# Fitting an antibody Fv to an IstB-like protein

The target, an IstB-like ATP-binding protein domain-containing protein from Anaerotruncus: MKGQLTFIQGKSGSGKTRLIASSYKKSDTLFLTSESVIDYLLGRKSCERLNAKNVVIEDIDFLKGRTATQKMLCGFIDKLLLDSHNVIISGINLSRRVPILFSMCESRAVCVLNLPRN

The starting antibody Fv: VH: EVQLVESGGDLVKPGGSLKLSCAASGFTFSSHWMSWVRQTPDKRLEWVATINDKGSRTYYPDTVKGRFTISRDNAKNTLYLQMSSLKSEDTAMYYCTRMGPLFFSDDYDKDYWGQGTSVTVSS VL: NIMMTQSPSSLAVSAGEKVTMNCKSSQSLLMQFLGEDFLAWYQQKPGQSPKLLIYWASTRYSGVPDRFTGSGSGTDFTLTISSVQTEDLAVYYCHQYHDFDNLTFGGGTKLEIK

Modelled complex:
């Protein structure tokens, strides 16, 4: 049973972090920063047997212009989904900022949320 | 045409400080991760520092961590390397590079190295 | 730290000859989520800055002549020049970017043309 992929898009101050915090319990959710997700991409941390239902990767806009890194992240997401983890990706404008990641993963997404603010 | 022009290399005494600059032109500087790589007198290449496009993330090897600070001014298209507590083993030609830690963008003509600026640390 | 070892340290050949040089890493450079080896080859001609020749172990950088071929995987990599030209006089460095917060280079192979 595959996990579900959700994209959450919105400008700074749109409430992305609040929505994520209210939607996903800390007790069953692994929160990854842009720096800590790279540790998994490089193999410094194992994603085998993660004790988390949900994996949140926030603010991935820093991968803008890094085509191969975006492909690596898509492969990481695929592994998490196959291992029955839900994956939540947030950023400002994912289709513009990380288009390789967005285009490769869009067909896997169950939901794309665009937060209306500003 | 892409240009990376380093400056600020000098002769300094051990324990001294020096700030290197790199003027970038011919590309959208603010869209690229930048690095410093040095070449020691024995011709070895050593990575020194990397900074992301926004300047919000920096990376260093243990050999320079705490002594060197990479920074950038995207409004001036300029990369910097602030060096302190200099040692004789810091003697090298310092290259400003647009190699990035991954260099695998869509744009294969994005790997570029400047001509370098020479730093000598001796008594 | 991923140590990069190049051999030989130097060699000399006549123009038109085939040249092979080797690079070993202390750890695998294969990136599991991409399926590529994060190994690059740089060329540094006398008095010049390094120039990228090969990335992902075997992919030629734009504008690099097809006489340059990168091969190998995991920990063992080879740069081959099928018919050496006089302008190929340079030091060749392998470079790993697998461990991106501790990037390392090999010690170089100096190529001379007789």
């Amino acid at each position: 049973m595959k996990g579900q992929l959700t994209f959450i898009q919105g400008k700074s101050g749109s409430g992305k972090t609040r929505l994520i915090a209210s939607s996903y319990k800390k007790s069953d959710t692994l929160f990854l920063t842009s720096e800590s997700v790279i540790d998994y991409l490089l193999g410094r941390k194992s994603c085998e047997r993660l004790n988390a239902k949900n994996v949140v990767i926030e603010d991935i806009d820093f991968l803008k212009g890094r085509t191969a890194t975006q492909k690596m992240l898509c492969g990481f997401i695929d592994k998490l989904l196959l291992d029955s983890h839900n994956v939540i990706i947030s950023g400002i404008n994912l289709s513009r900022r990380v288009p390789i990641l967005f285009s490769m993963c869009e067909s896997r997404a169950v939901c794309v949320l665009n937060l209306p603010r500003n | 045409e892409v240009q990376l022009v380093e400056s600020g290399g000098d002769l300094v005494k051990p324990g001294g400080s020096l700030k290197l600059s790199c003027a970038a032109s011919g590309f959208t500087f603010s869209s690229h991760w930048m690095s410093w790589v040095r070449q020691t007198p024995d011709k070895r290449l050593e990575w020194v520092a990397t900074i992301n496009d926004k300047g919000s993330r920096t990376y260093y090897p243990d050999t320079v961590k705490g002594r060197f600070t990479i920074s950038r001014d995207n409004a001036k298209n300029t990369l910097y390397l602030q060096m302190s507590s200099l040692k004789s083993e810091d003697t090298a030609m310092y290259y400003c590079t647009r190699m990035g830690p991954l260099f695998f963008s869509d744009d294969y003509d994005k790997d570029y190295w400047g001509q370098g600026t020479s730093v000598t640390v001796s008594s | 730290n991923i140590m990069m070892t190049q051999s030989p340290s130097s060699l000399a050949v006549s123009a038109g000859e085939k040249v092979t040089m080797n690079c070993k890493s202390s750890q695998s450079l294969l990136m599991q989520f991409l399926g590529e080896d994060f190994l690059a080859w740089y060329q540094q001609k006398p008095g010049q800055s390094p120039k990228l020749l090969i990335y992902w172990a075997s992919t030629r950088y734009s504008g690099v002549p097809d006489r340059f071929t990168g091969s190998g995987s995991g920990t063992d990599f080879t740069l081959t020049i099928s018919s050496v030209q006089t302008e190929d006089l340079a030091v060749y460095y392998c470079h790993q970017y697998h461990d991106f917060d501790n990037l390392t280079f090999g010690g170089g192979t100096k190529l001379e043309i007789k």

The site includes two helical stretches of the target, E35–L42 and T67–K79, and the loop residues R44 and R66. L41, L42, M72 and F76 form a hydrophobic patch, with charged residues around it. Binder residues are marked VH or VL and numbered sequentially along each chain. All structures here, and all gains, losses and ties, are computed rather than measured.

## CDR-L1 and the flanking charges

What happens with VH R57H/VL F33L? The variant is a far poorer predicted binder than the start. VH R57 forms a salt bridge with target E35 and a hydrogen bond to S34, while VL F33 lies against L41, M72, G75, F76 and K79. Histidine is shorter and mostly uncharged, and leucine lacks the broad ring, so either could be costly. No reliable pose emerges to tell them apart.

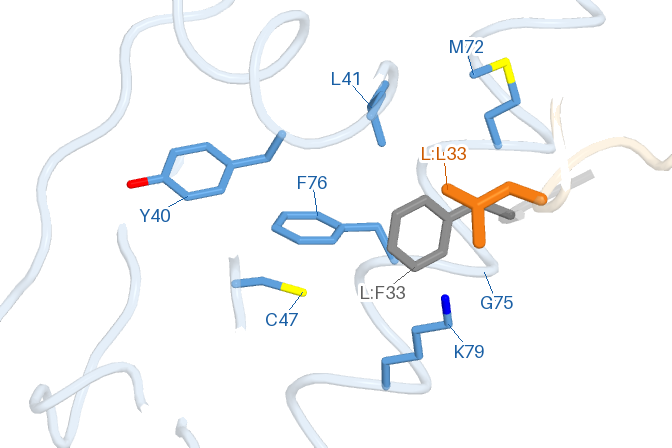
VL F33L near target L41, M72 and F76, with the old side chain gray, the new one orange and target residues blue. In every panel, a dashed line is a polar contact in that particular model; a bond that most other predictions lack is treated as absent in the text.

How does VL M31R fare? It is predicted to bind worse. The methionine rests on target L42 and M72. The variant's pose is uncertain, but a long, charged side chain probably suits those hydrophobic neighbors poorly.

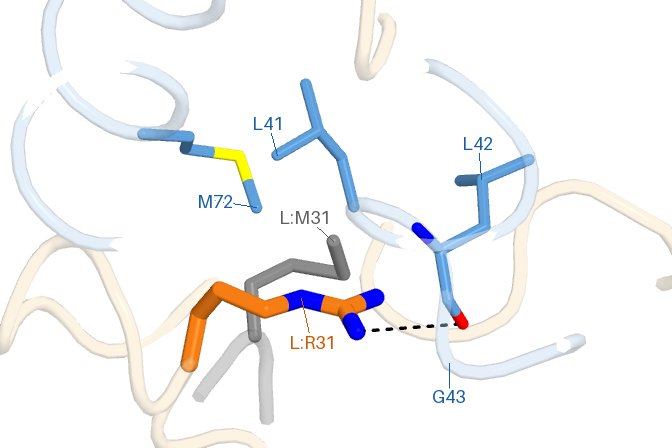
VL M31R near target L41, L42 and M72.

What about VL F33L/L34M? This pair is less likely to bind, by the model. It removes the VL F33 ring and replaces the leucine that touches target K71 and M72, leaving no dependable pose. Both new residues are hydrophobic, which suggests that shape matters here too.

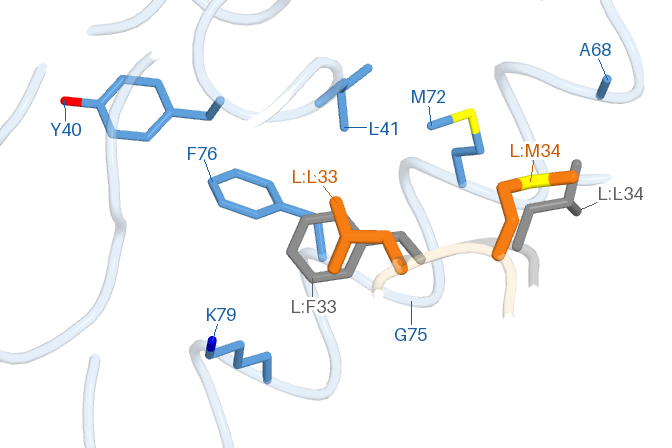
VL F33L/L34M near target L41, A68, M72 and F76.

What does VH W33D/VL D101W do? It gives a poorer predicted binder. VH W33 lies against target F62 and R66, and VL D101 pairs with R44. The mutations remove an aromatic surface and a salt bridge at once, and the model cannot place the variant with confidence. The starting design remains the best so far.

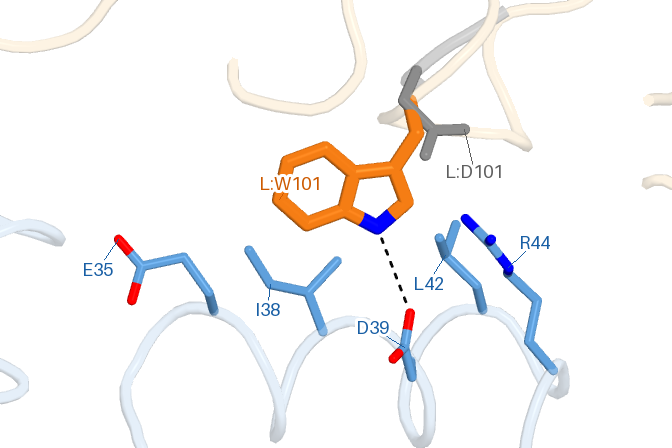
VL D101W near target D39, L42 and R44.

## CDR-H3 and the R66–T69 stretch

Where does VH L102T/F104R lead? The design is predicted to bind worse, and its pose is unresolved. VH L102 has no consistent target contact at this stage, while VH F104 touches T69. An arginine may be unwelcome near target R66, though the threonine could also unsettle the loop.

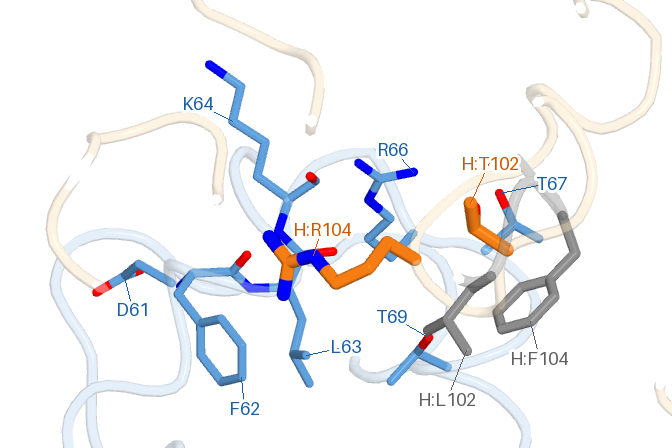
VH L102T/F104R laid onto the earlier design's pose, near target F62, R66 and T69.

What follows from VH S105D? The result is a better predicted binder and becomes the best design so far. The serine makes no lasting contact. The aspartate sits against target R66 and A68 and hydrogen bonds to the T69 side chain and the backbone of T67, A68 and T69. These residues begin a helix, where exposed backbone NH groups suit a carboxylate.

The pose also shifts. VH S56 gains a hydrogen bond to target E35, and VH R57 gains a salt bridge with D39 while approaching the like-charged R44. VH F104 leaves T69 and VL F100 leaves I38. The benefit may come from this whole rearrangement.

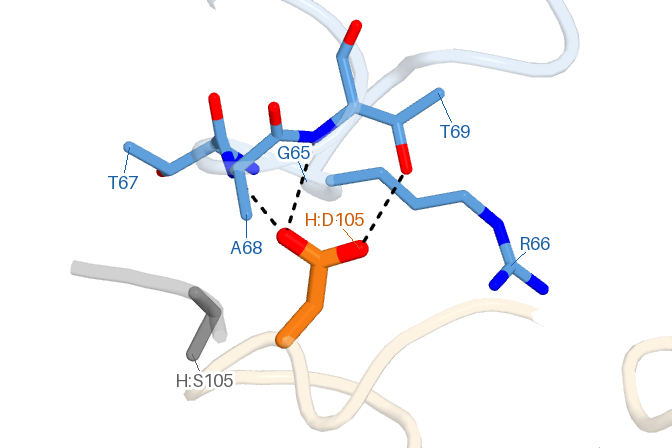
VH S105D near target R66, T67, A68 and T69.

## The hydrophobic patch and the adjoining VH loops

How does VH D53E/VL F33Y compare? It is more likely to bind, by the model, and both mutations are carried forward. VH D53 has no stable contact, and the longer glutamate only grazes target R66. The tyrosine keeps the ring on L41, M72, G75 and F76 but loses K79. These small changes do not explain the gain or show which mutation supplies it.

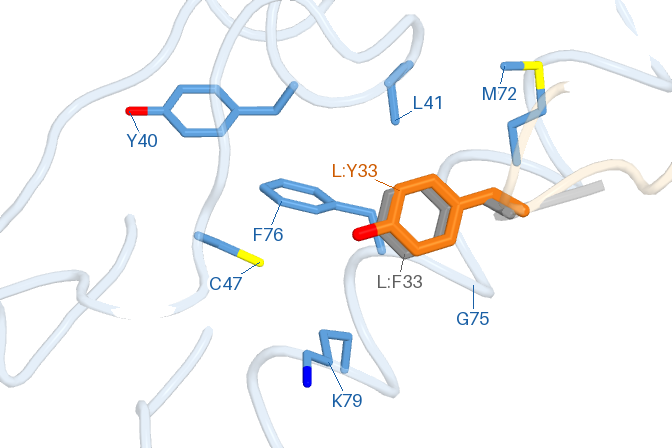
VL F33Y near target L41, M72, F76 and K79.

What is the effect of VL Y33T? This variant is predicted to bind far worse. Threonine holds on to target M72 but loses L41, G75 and F76, apparently too small to span the patch. A salt bridge gained between VL D99 and R44 does not compensate.

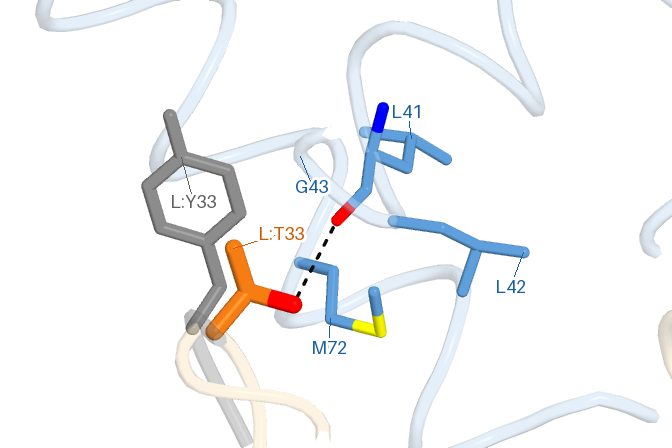
VL Y33T near target L41, L42 and M72, with the old binder laid onto the new pose.

What if VH D105S restores the serine? The design becomes a much poorer predicted binder. The position loses its packing and hydrogen bonds along target R66–T69. The loop's other contacts change too: VH L102 leaves I38 and T69, while VH F103 settles on I38, L42 and M72. VL F100 also loses R44. Serine seems unable to hold the loop in the same arrangement.

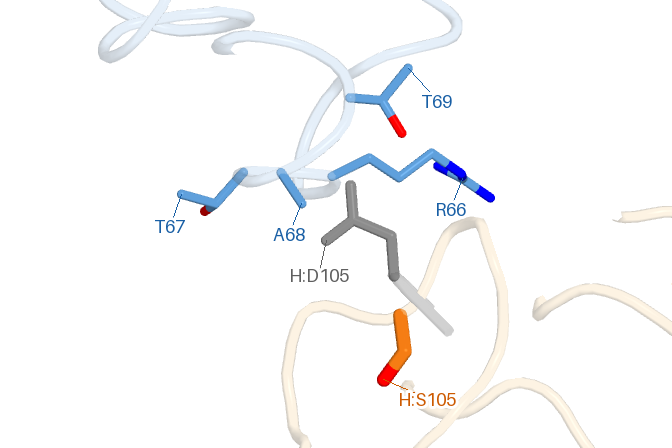
VH D105S near target R66, T67, A68 and T69.

And VH P101T/VL L34Y? The pair is far less likely to bind, by the model, and yields no trustworthy pose. The proline touches target L42, and the leucine sits against A68 and M72. Threonine may loosen CDR-H3, or tyrosine may crowd the target helix.

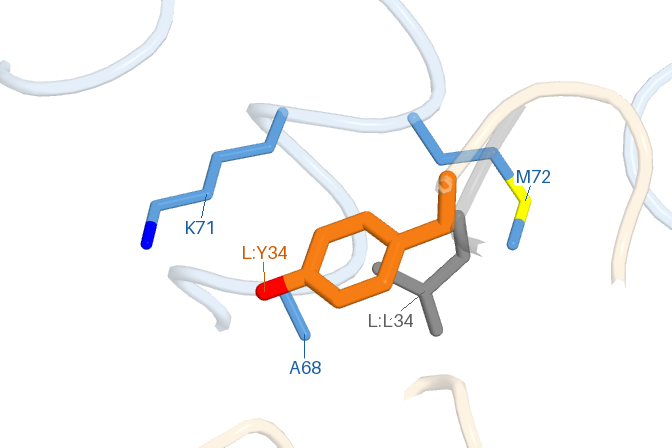
VL L34Y near target A68, K71 and M72.

What comes of VL M31N? It is predicted to bind better and is now the best design so far. Methionine's packing on target L42 gives way to a hydrogen bond from asparagine to the L41 backbone. VL Y33 also reaches K79, while VL F100 loses R44. Unlike the arginine tried earlier, a short, neutral amide seems to fit the end of this helix, where backbone carbonyls tend to be exposed.

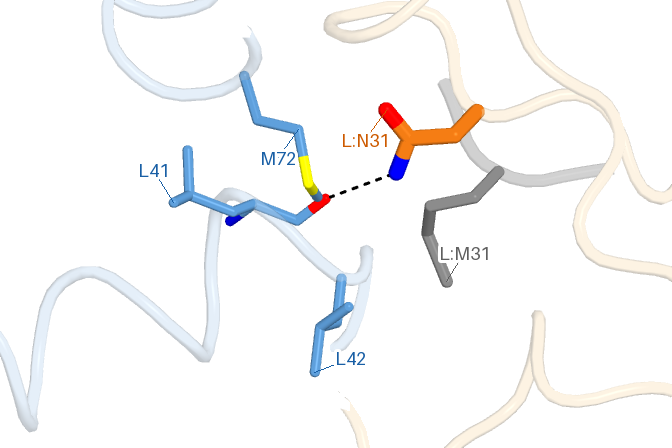
VL M31N near target L41, L42 and M72.

How does VL N31H/Y33K turn out? It is a far poorer predicted binder, with no settled pose. It replaces both the amide bonded to target L41 and the ring covering the patch. Histidine may be too bulky, and lysine brings a positive charge toward hydrophobic residues and K79, but their effects cannot be separated.

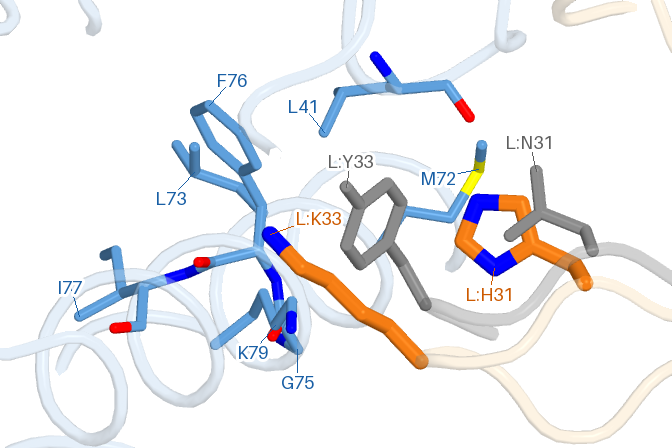
VL N31H/Y33K laid onto the earlier design's pose, near target L41, M72, F76 and K79.

## CDR-H3 and CDR-L1 along the T67–K79 helix

What does VH D105Q change? The variant is predicted to bind about as well, and the aspartate stays. Glutamine merely brushes target R66 and loses the hydrogen bonds to T67–T69. VH P101 also leaves L42, and VH L102 leaves R66. The contacts do not explain the tie, which shows that neither those bonds nor the negative charge is essential to the prediction in this design.

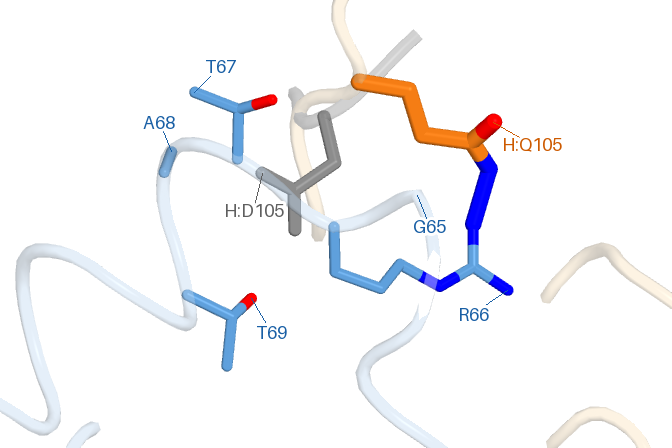
VH D105Q near target R66, T67, A68 and T69.

What happens with VL Y33I? It is much less likely to bind, by the model. Isoleucine keeps target L41 and M72 but misses G75, F76 and K79, and VL F38 loses M72. Together with the threonine result, this suggests that the patch needs the reach and flat face of a ring, beyond hydrophobicity alone.

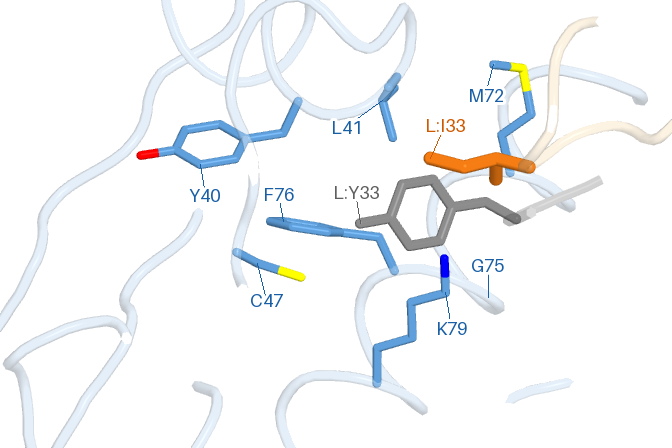
VL Y33I near target L41, M72, G75 and F76.

How about VH P101Y? Predicted binding is essentially unchanged, so the proline is kept. Tyrosine gives up the contact with target L42 and finds no regular partner. VH L102 loses R66, and VH D105 loses its bond to the T67 backbone. The proline therefore looks dispensable, which casts suspicion on VL L34Y in the earlier pair, although threonine at VH 101 is never tested alone.

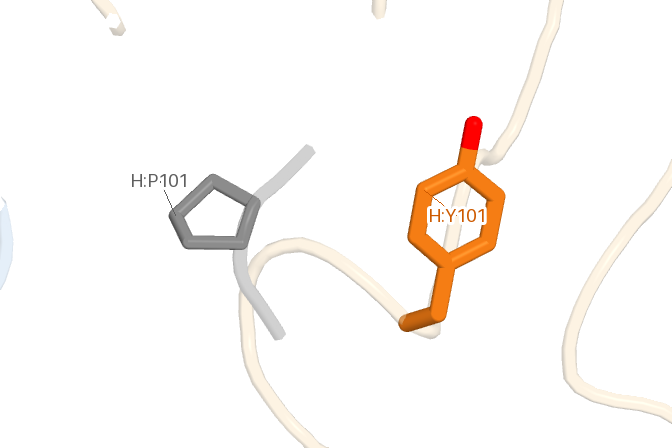
VH P101Y with the old binder laid onto the new pose and no target residue near enough to draw.

What does VH L102D/VL L34Y give? It is predicted to bind far worse, and no pose is convincing. VH L102 lies against target R66, and VL L34 against A68, K71 and M72. Aspartate could in principle pair with R66, but it sacrifices the leucine's nonpolar surface. Both steps containing VL L34Y lose heavily, hinting at crowding, though neither isolates that mutation.

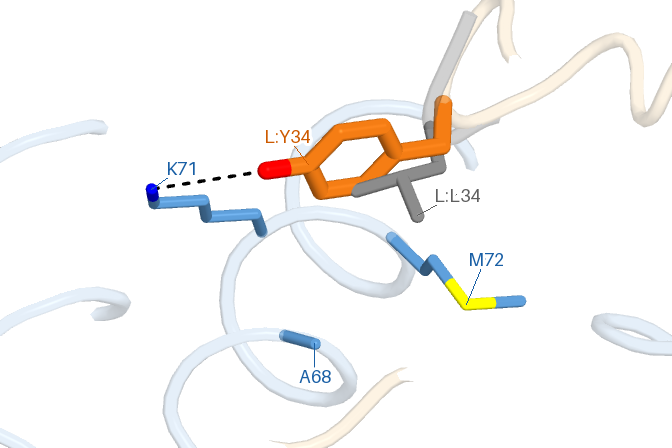
VL L34Y near target A68, K71 and M72.

## What this target wants

The best design overall carries VH D53E/S105D and VL M31N/F33Y. It is a far better predicted binder than the start, with moderate confidence in its modelled interface.

Its sequence: VH: EVQLVESGGDLVKPGGSLKLSCAASGFTFSSHWMSWVRQTPDKRLEWVATINEKGSRTYYPDTVKGRFTISRDNAKNTLYLQMSSLKSEDTAMYYCTRMGPLFFDDDYDKDYWGQGTSVTVSS VL: NIMMTQSPSSLAVSAGEKVTMNCKSSQSLLNQYLGEDFLAWYQQKPGQSPKLLIYWASTRYSGVPDRFTGSGSGTDFTLTISSVQTEDLAVYYCHQYHDFDNLTFGGGTKLEIK

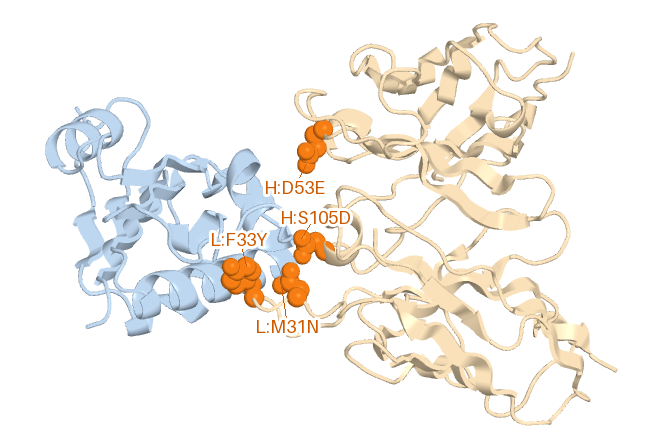
The final complex, with the target pale blue, the binder pale orange and side chains that differ from the start as orange spheres.

The predictions favor an aromatic ring at VL 33, spread across target L41, M72, G75 and F76. Threonine and isoleucine there are costly. At VL 31 they favor a short, neutral asparagine that can reach the L41 backbone, and they disfavor arginine. Leucine is the safest choice at VL 34, although its replacements appear only in pairs.

At VH 105, the predictions favor aspartate against the start of the T67 helix. Glutamine does about as well without the same bonds, while serine is best avoided. VH 101 accepts proline or tyrosine.

Around this core, the modelled salt bridges join VH K54 to target E35, VH R57 to D39 and VL D101 to R44. None is tested alone, so keeping these complementary charges is the cautious choice.